# Substitutions in an antibody Fv against a bacterial MoaD/ThiS family protein

Target: MNDTVDQTVEVKVELFGRARIAADRREVTVVVPNRAGARDVAAALLESCPELEGLAVLEDGSGLLESYTLNLNGTTFIGESPVPIEPGDTLLLFSSQAGG

Starting Fv, heavy chain (HC) and light chain (LC): VH: QVQLQQSDAELVKPGASVKISCKASGYTFTDYDMHWAKQKPEQGLEWIGYIDPKNGDTKYNEKFKGKATLTADKSSSTAYMQLNSLTSEDSAVYFCKRNYTRHWGQGTTLTVSS VL: DIQMTQSPASLSVSVGETVTITCRASENIEDLLAWYQQKQGKSPQLLVYAADILADGVPSRFSGSGSGTQYSLKINSLQSEDFGSYYCQHFDGDIITFGGGTRLEIK

Co-folded model of the target and the binder:
């Protein structure tokens, strides 16, 4: 029953730059749908790490600030369209701003 | 809530070694690196290095290689720094700190005197 | 390998004045900078992180600014409890580098 509907997965989000400093840690573990887009991850990040509010995650948790990007396993950028997330995957959160 | 409790002040003779402890509580010890810093009287802070308590990996400021040895005991949630071949230049307050910004131990004063 | 140059080394000012302390990095540090206050005999206390984010519980008279290689801590309307030492800190993802510190004394 639950293996196809409302199924969630724990996934590691690695933080870089200012997000790492703000969270005061290298990574956080979040729970997301097993098909997730940037909005899903942003909401999960705000729940697990409120320090990212207004820095990498919009104040209401509805998405990432436009200067931030999300990558799956170092290979696929995650935008608004959901992608499959598997146990053991790693998400990378970093700034796309000014080559910085 | 997060607390880093360091061992008591030490008075030692030149040439000795000392081991300073930093006991962590209020969080999962193995999820965070433990950094160490030195502050001589009325001087600035110097970074010594860190240990990842999950696997024992360390990194040192080159200035402190051979002087400082960092270890961690997961079962007691305690990080340690051993300082060898002590001289008066090692007299300082030593701090542990969890990761990057917020949480510091209270400091351990080391006095090396003949 | 980054050097952090903090200025001034010491400063004597009156309550109510505005103070600015600066840190210059030898290369672009991308806002990865924190500011600490340290009272004599105590451990450092975080004031600002990520260059301009005020830590919880820190009075709003403190603010951080800057980018690239130049960063500042500003204290508006200095209070008597603000005297002590101030340090900037850079963290590059691995290595911590401290500025040389600023001793702030109240006239």
């Amino acid at each position: 029953m639950n293996d196809t509907v409302d199924q969630t997965v724990e996934v590691k989000v690695e933080l870089f730059g200012r997000a790492r400093i703000a969270a005061d840690r290298r990574e956080v573990t979040v729970v997301v749908p097993n098909r997730a887009g940037a909005r899903d991850v942003a909401a999960a990040l705000l729940e697990s790490c409120p320090e990212l509010e207004g820095l990498a995650v919009l104040e209401d948790g509805s998405g990432l600030l436009e200067s931030y990007t999300l990558n799956l396993n170092g290979t696929t950028f995650i935008g608004e369209s959901p992608v499959p997330i598997e146990p053991g995957d790693t998400l990378l959160l970093f700034s796309s701003q000014a080559g910085g | 809530q997060v607390q880093l409790q360091q061992s008591d002040a030490e008075l030692v003779k030149p040439g000795a070694s000392v081991k300073i402890s930093c006991k962590a509580s209020g969080y999962t010890f193995t999820d965070y690196d433990m950094h160490w810093a030195k502050q001589k009287p009325e001087q600035g802070l110097e970074w010594i290095g860190y240990i990842d308590p999950k696997n024992g990996d360390t990194k040192y400021n080159e200035k402190f290689k051979g002087k400082a040895t960092l270890t961690a005991d997961k079962s007691s949630s305690t990080a340690y720094m051993q300082l060898n071949s002590l001289t008066s230049e090692d007299s300082a307050v030593y701090f542990c700190k969890r990761n990057y910004t917020r949480h510091w131990g209270q400091g351990t004063t080391l006095t090396v005197s003949s | 390998d980054i050097q952090m140059t903090q200025s001034p080394a010491s400063l004597s000012v009156s309550v109510g004045e505005t103070v600015t302390i600066t840190c210059r990095a030898s290369e672009n540090i991308e806002d990865l900078l924190a500011w600490y206050q340290q009272k004599q005999g105590k451990s450092p206390q975080l004031l600002v992180y990520a260059a301009d984010i005020l830590a919880d519980g820190v009075p709003s008279r403190f603010s951080g600014s800057g980018s690239g290689t130049q960063y500042s801590l500003k204290i508006n309307s200095l209070q008597s409890e603000d005297f002590g030492s101030y340090y900037c800190q850079h963290f590059d993802g691995d290595i911590i580098t401290f500025g040389g510190g600023t001793r702030l004394e109240i006239k």

The site centres on target residues G17 to E27, where a short helix runs into a charged loop. Initially, HC Y100 lies against target R20, I21, D24 and R25, while HC D33 pairs with target R26 and LC D52 with target R18.

Numbering is sequential along each chain, and residues without HC or LC belong to the target. The baseline is the best design so far. All structures and binding effects here are computed predictions, not experimental findings.

## Trial 1: HC D31->G

Q: Is HC D31->G predicted to improve binding?

A: No, it is roughly neutral. Neither aspartate nor glycine makes steady target contact, so little appears to be at stake.

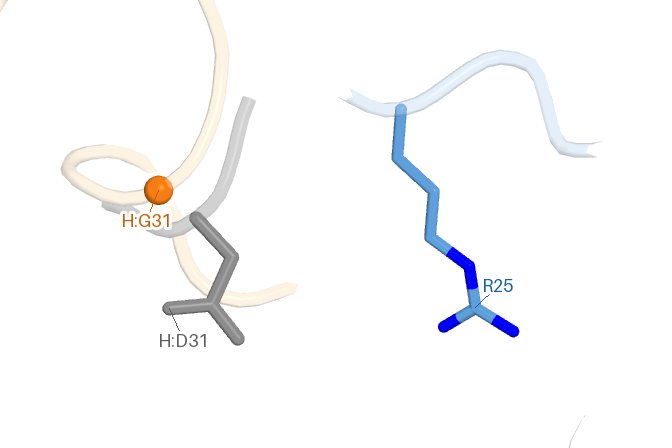
HC D31->G near target R25, with the old side chain gray, the new one orange and target residues blue. Each close-up shows one of several predicted models, with close polar atoms joined by dashes; the text goes by what most predictions agree on, which may be fewer bonds.

## Trial 2: HC Y100->W

Q: After HC Y100->W, is the binder expected to attach better?

A: No, about as before. Tryptophan keeps tyrosine's packing against R20, I21, D24 and R25 and its backbone hydrogen bond to D24. Also reaching R26 brings no evident benefit.

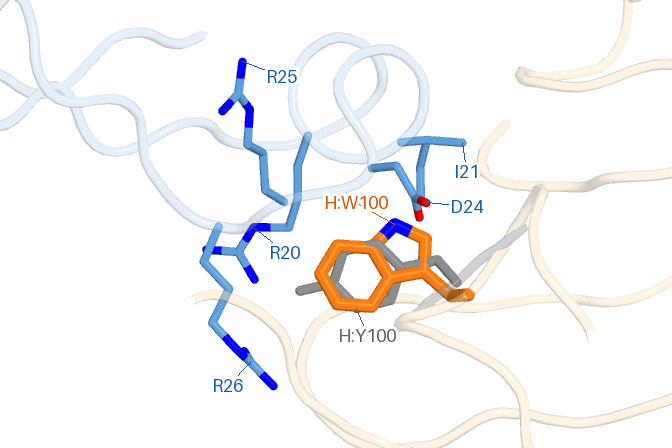
HC Y100->W with target R20, I21, D24, R25 and R26.

## Trial 3: HC Y32->F, HC N99->Y, LC A50->R

Q: For predicted binding, is this variant an improvement or a regression?

A: A large regression, with no reliable pose. In the baseline, HC Y32 hydrogen-bonds to R25, HC N99 to the D24 backbone, and LC A50 lies against R18. Removing a hydroxyl, adding bulk or placing arginine beside arginine could each be responsible.

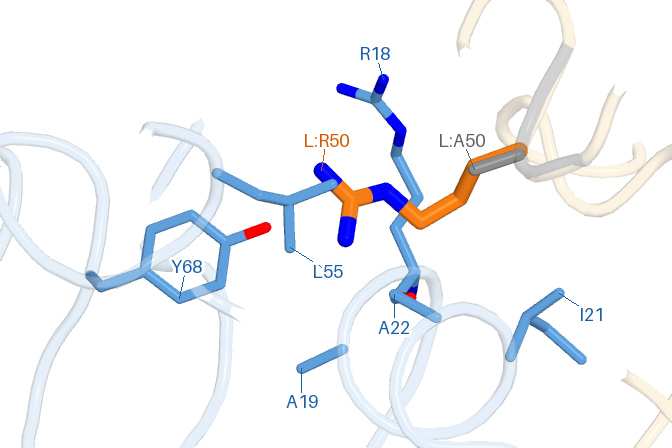
LC A50->R laid onto the earlier pose, with target R18, I21, A22 and L55.

## Trial 4: HC R98->E

Q: Would HC R98->E be a gain or a loss for modelled binding?

A: A large loss, and the complex cannot be placed with confidence. The arginine only grazes D24, but reversing its charge plausibly repels that aspartate.

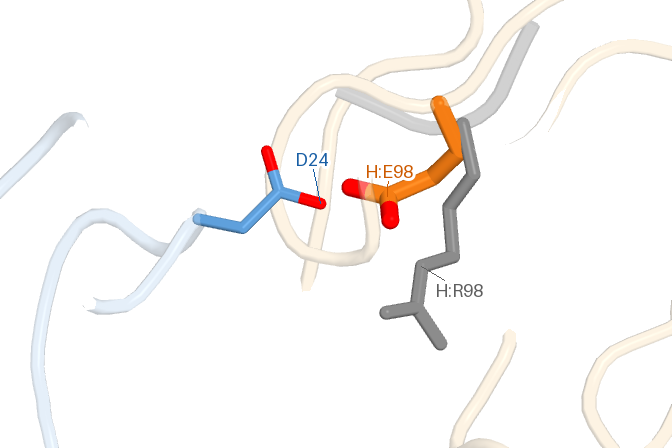
HC R98->E laid onto the earlier pose, with target D24.

## Trial 5: HC unchanged, LC L32->K

Q: Does LC L32->K improve predicted binding?

A: No, it makes binding worse and leaves the pose uncertain. Leucine rests against G17 and R18, where lysine probably trades nonpolar packing for repulsion.

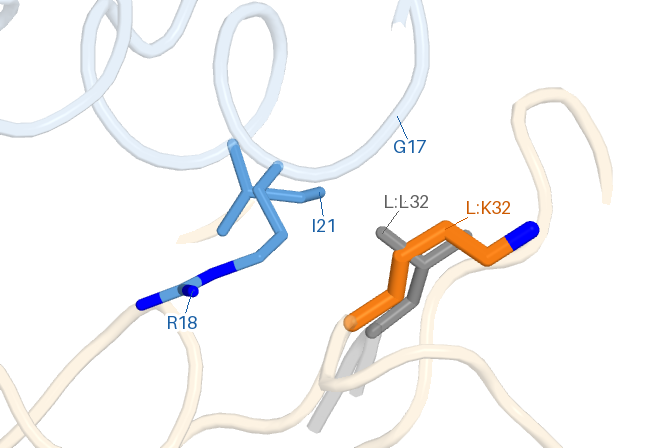
LC L32->K with target G17, R18 and I21.

## Trial 6: HC Y100->K

Q: With HC Y100->K, should we expect the binder to attach better?

A: No, far less well, and no dependable pose emerges. A flexible, positive chain is probably a poor replacement for a broad ring packed between R20 and R25.

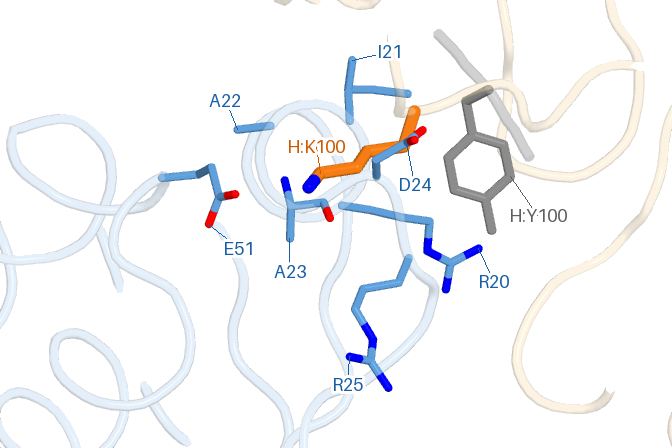
HC Y100->K laid onto the earlier pose, with target R20, I21, D24 and R25.

## Trial 7: HC T101->I

Q: Is HC T101->I a predicted improvement or a regression?

A: An improvement, and it becomes the baseline. Isoleucine gives up threonine's side-chain hydrogen bond to D24, keeps the backbone one, and packs against I21 and D24. HC R102 also settles against D24. Nonpolar contact seems worth more here than the hydroxyl.

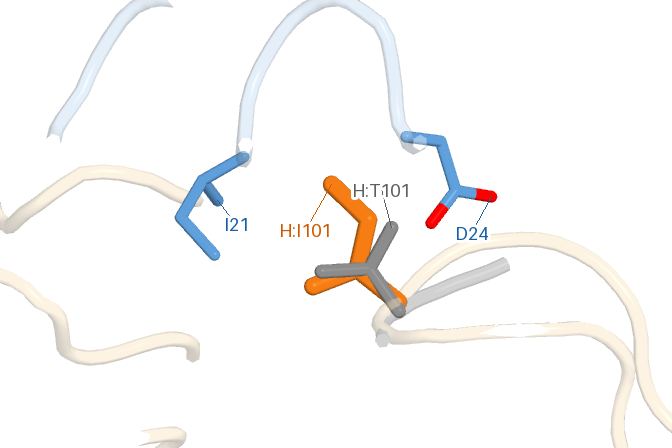
HC T101->I with target I21 and D24.

## Trial 8: HC N99->G

Q: Would HC N99->G bring a predicted gain or loss in binding?

A: A gain, and it is carried forward. Glycine loses asparagine's packing and hydrogen bond with D24, but its neighbours rearrange. HC D31 now packs and forms a salt bridge with R25, while HC Y32 exchanges its R25 hydrogen bond for packing on D24. HC I101 loses its D24 packing, and HC R102 a backbone hydrogen bond there. Extra room or flexibility may let the loops seat better overall.

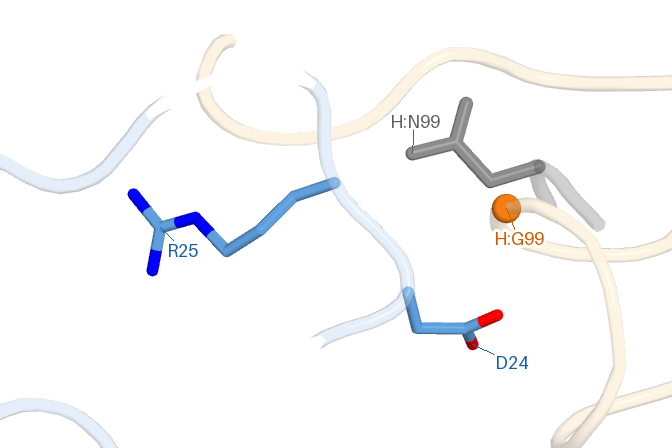
HC N99->G with target D24 and R25.

## Trial 9: LC I96->W

Q: Does LC I96->W improve binding in the model?

A: No, it is roughly neutral and is not kept. Neither residue steadily touches the target. Elsewhere, HC D52 gains a salt bridge with R26, HC Y50 loses its R26 contacts, and HC D31 stops packing on R25. These shifts may cancel.

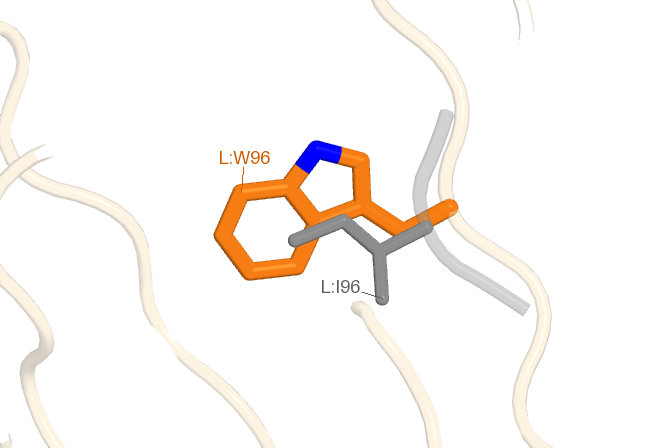
LC I96->W, with no target residue close enough to draw.

## Trial 10: HC K54->E, HC Y100->F, HC I101->L

Q: Is the binder predicted to attach better after these substitutions?

A: No, less well. HC K54, though near the like-charged K12, forms a salt bridge with E27 that glutamate cannot. HC F100 and HC L101 preserve their predecessors' contacts, with leucine adding D24 packing. The charge reversal is therefore a likely cause, but it is not tested alone.

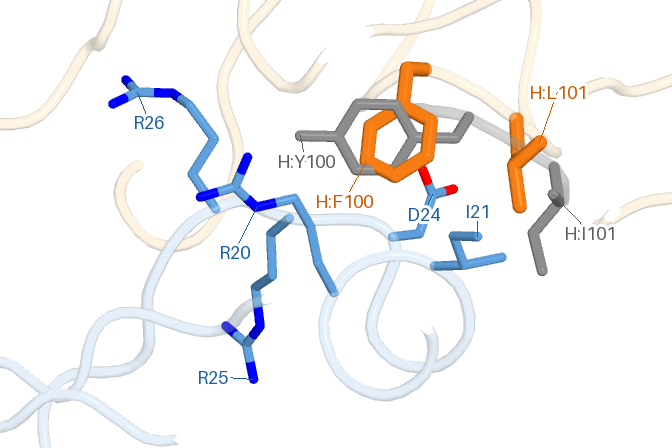
HC Y100->F and HC I101->L with target R20, I21, D24, R25 and R26.

## Trial 11: LC I53->L

Q: For modelled binding, is LC I53->L an improvement or a regression?

A: Neither; it performs on par, so the baseline stands. Isoleucine packs against L55, whereas leucine only brushes L55 and R18. This peripheral contact seems to matter little.

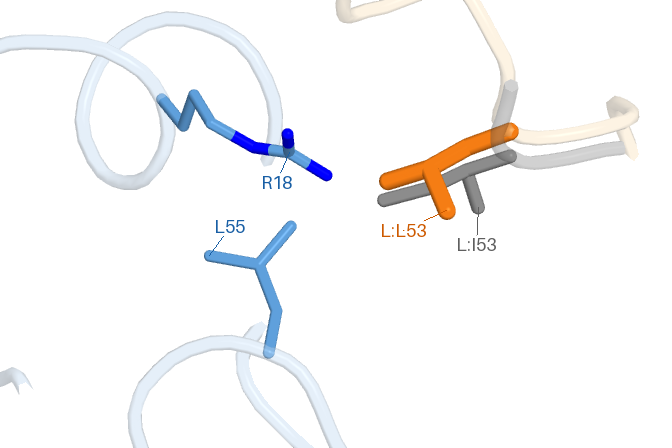
LC I53->L with target R18 and L55.

## Trial 12: LC I53->L, LC I95->P, LC I96->W

Q: Would this combination be an expected gain or loss for binding?

A: A gain, making it the new baseline. LC L53 again only brushes the target, and LC positions 95 and 96 make no steady contact before or after. HC D52 gains its R26 salt bridge, while HC Y50 loses its R26 contacts and HC D33 its packing there.

The contacts do not explain the gain. LC I53->L and LC I96->W are each neutral alone, so proline may help by shaping the loop, possibly only in their company.

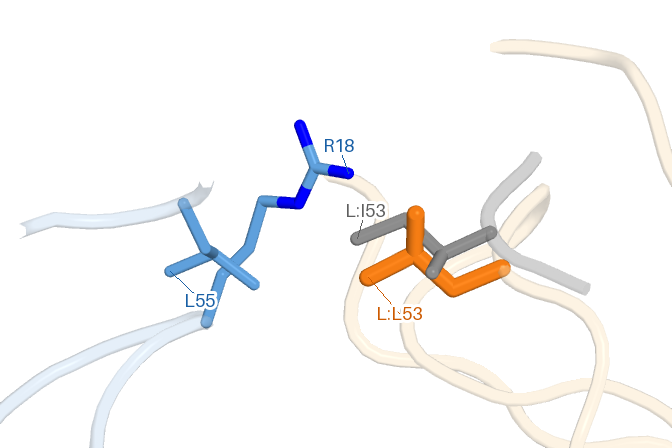
LC I53->L with target R18 and L55.

## Trial 13: LC D52->Q, LC L53->W, LC F91->Y

Q: Are these substitutions predicted to improve binding?

A: No, they make it much worse. Glutamine loses the R18 salt bridge, tryptophan grazes E53 and G54 instead of R18 and L55, and LC Y91 retains packing on I21. The pose shifts, and a baseline salt bridge between HC R98 and D24 breaks. Lost charge pairing and added bulk may both contribute.

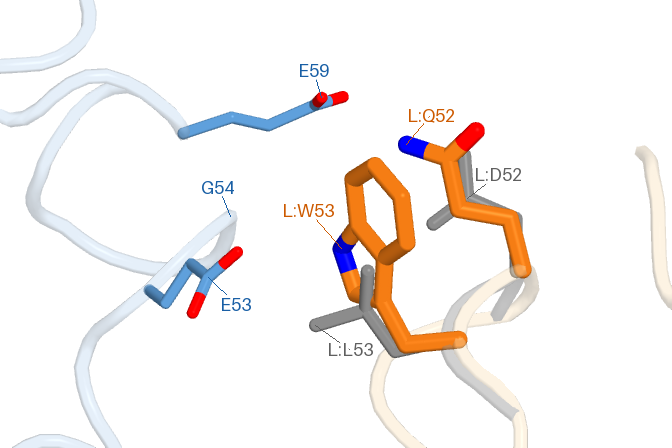
LC L53->W and LC D52->Q with target E53, G54 and E59, the old binder laid onto the new pose.

## Trial 14: HC D33->N, HC R98->N, LC A50->L

Q: Following these changes, does the modelled binder attach better?

A: No, far less well. The neutral asparagines give up the salt bridges to R26 and D24. LC L50 extends alanine's R18 packing to I21, but HC D52 loses its pairing with R26 and LC D52 with R18. The depleted charge network probably outweighs the new packing, though no substitution is isolated.

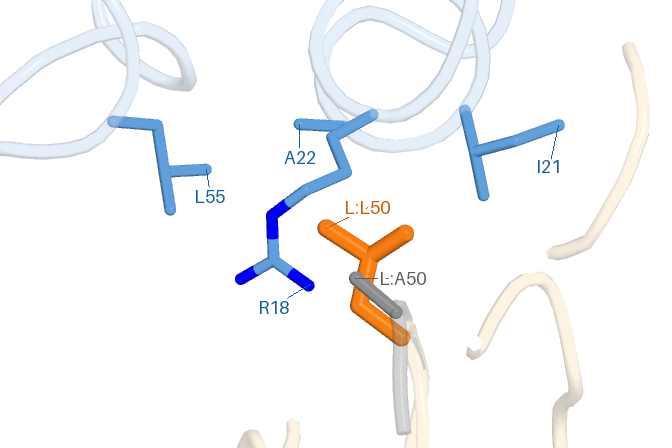
LC A50->L with target R18, I21, A22 and L55.

## Trial 15: HC H103->A

Q: Is HC H103->A expected to be an improvement or a regression?

A: Neither, and the baseline stays. Histidine only skims D24, and alanine's lack of steady contact appears to cost little.

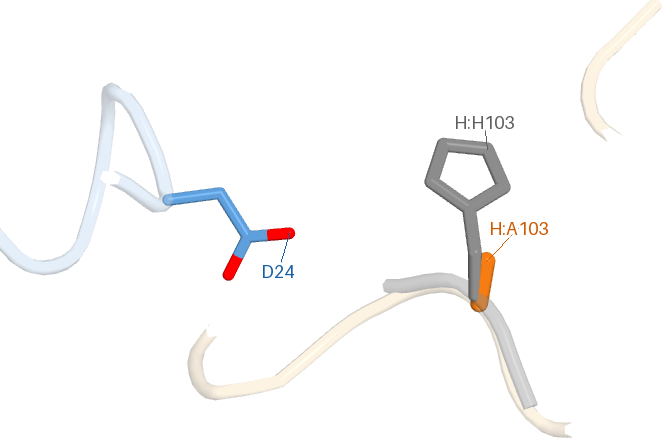
HC H103->A with target D24.

## Trial 16: HC D33->Q, HC D52->Y, LC A50->Y

Q: Would these substitutions be a gain or a loss for predicted binding?

A: A large loss. The HC aspartates form salt bridges with R26, which their neutral replacements hardly reach. LC Y50 still packs against R18, but LC L32 loses G17 and R18. Missing charge and crowding are both plausible causes.

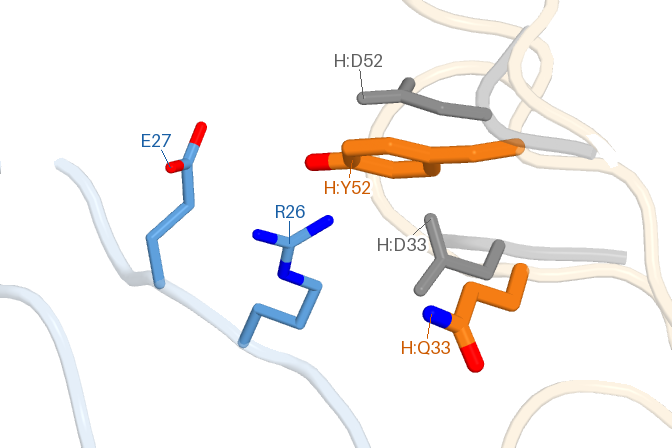
HC D52->Y and HC D33->Q with target R26 and E27.

## The resulting design

The best design comes from trial 12 and carries HC N99->G, HC T101->I, LC I53->L, LC I95->P and LC I96->W. It is predicted to bind far better than the start, with moderate confidence in its interface.

Final sequence: VH: QVQLQQSDAELVKPGASVKISCKASGYTFTDYDMHWAKQKPEQGLEWIGYIDPKNGDTKYNEKFKGKATLTADKSSSTAYMQLNSLTSEDSAVYFCKRGYIRHWGQGTTLTVSS VL: DIQMTQSPASLSVSVGETVTITCRASENIEDLLAWYQQKQGKSPQLLVYAADLLADGVPSRFSGSGSGTQYSLKINSLQSEDFGSYYCQHFDGDPWTFGGGTRLEIK

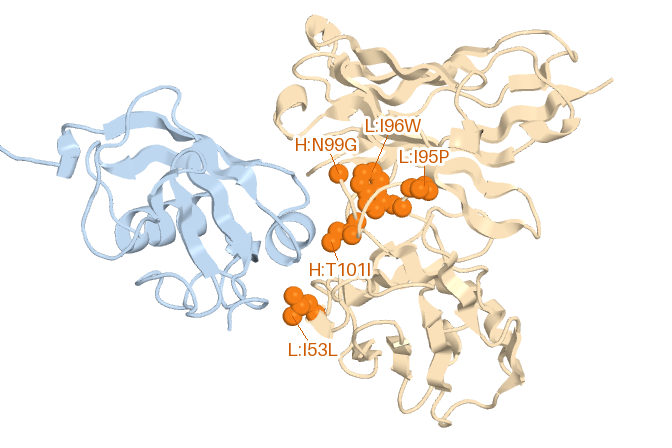
The final complex, target pale blue and binder pale orange, with side chains that differ from the start as orange spheres.

## What this target wants

The predictions favor nonpolar packing surrounded by complementary charges. At the centre, they favor an aromatic residue at HC 100, isoleucine at HC 101 against I21, and glycine at HC 99. LC F91 and LC L32 add packing along I21, G17 and R18.

Around this core, the favored design sets HC D33 and HC D52 against R26, LC D52 against R18, HC R98 against D24 and HC K54 against E27. Among these, only HC R98 is changed alone, so the case for the others is less direct. HC D31 pairs with R25, although it is dispensable in the starting design.

The predictions argue against lysine at HC 100 or LC 32, and against neutralizing or reversing the paired charges. Larger residues at LC 50 also warrant caution, though they appear only alongside other substitutions.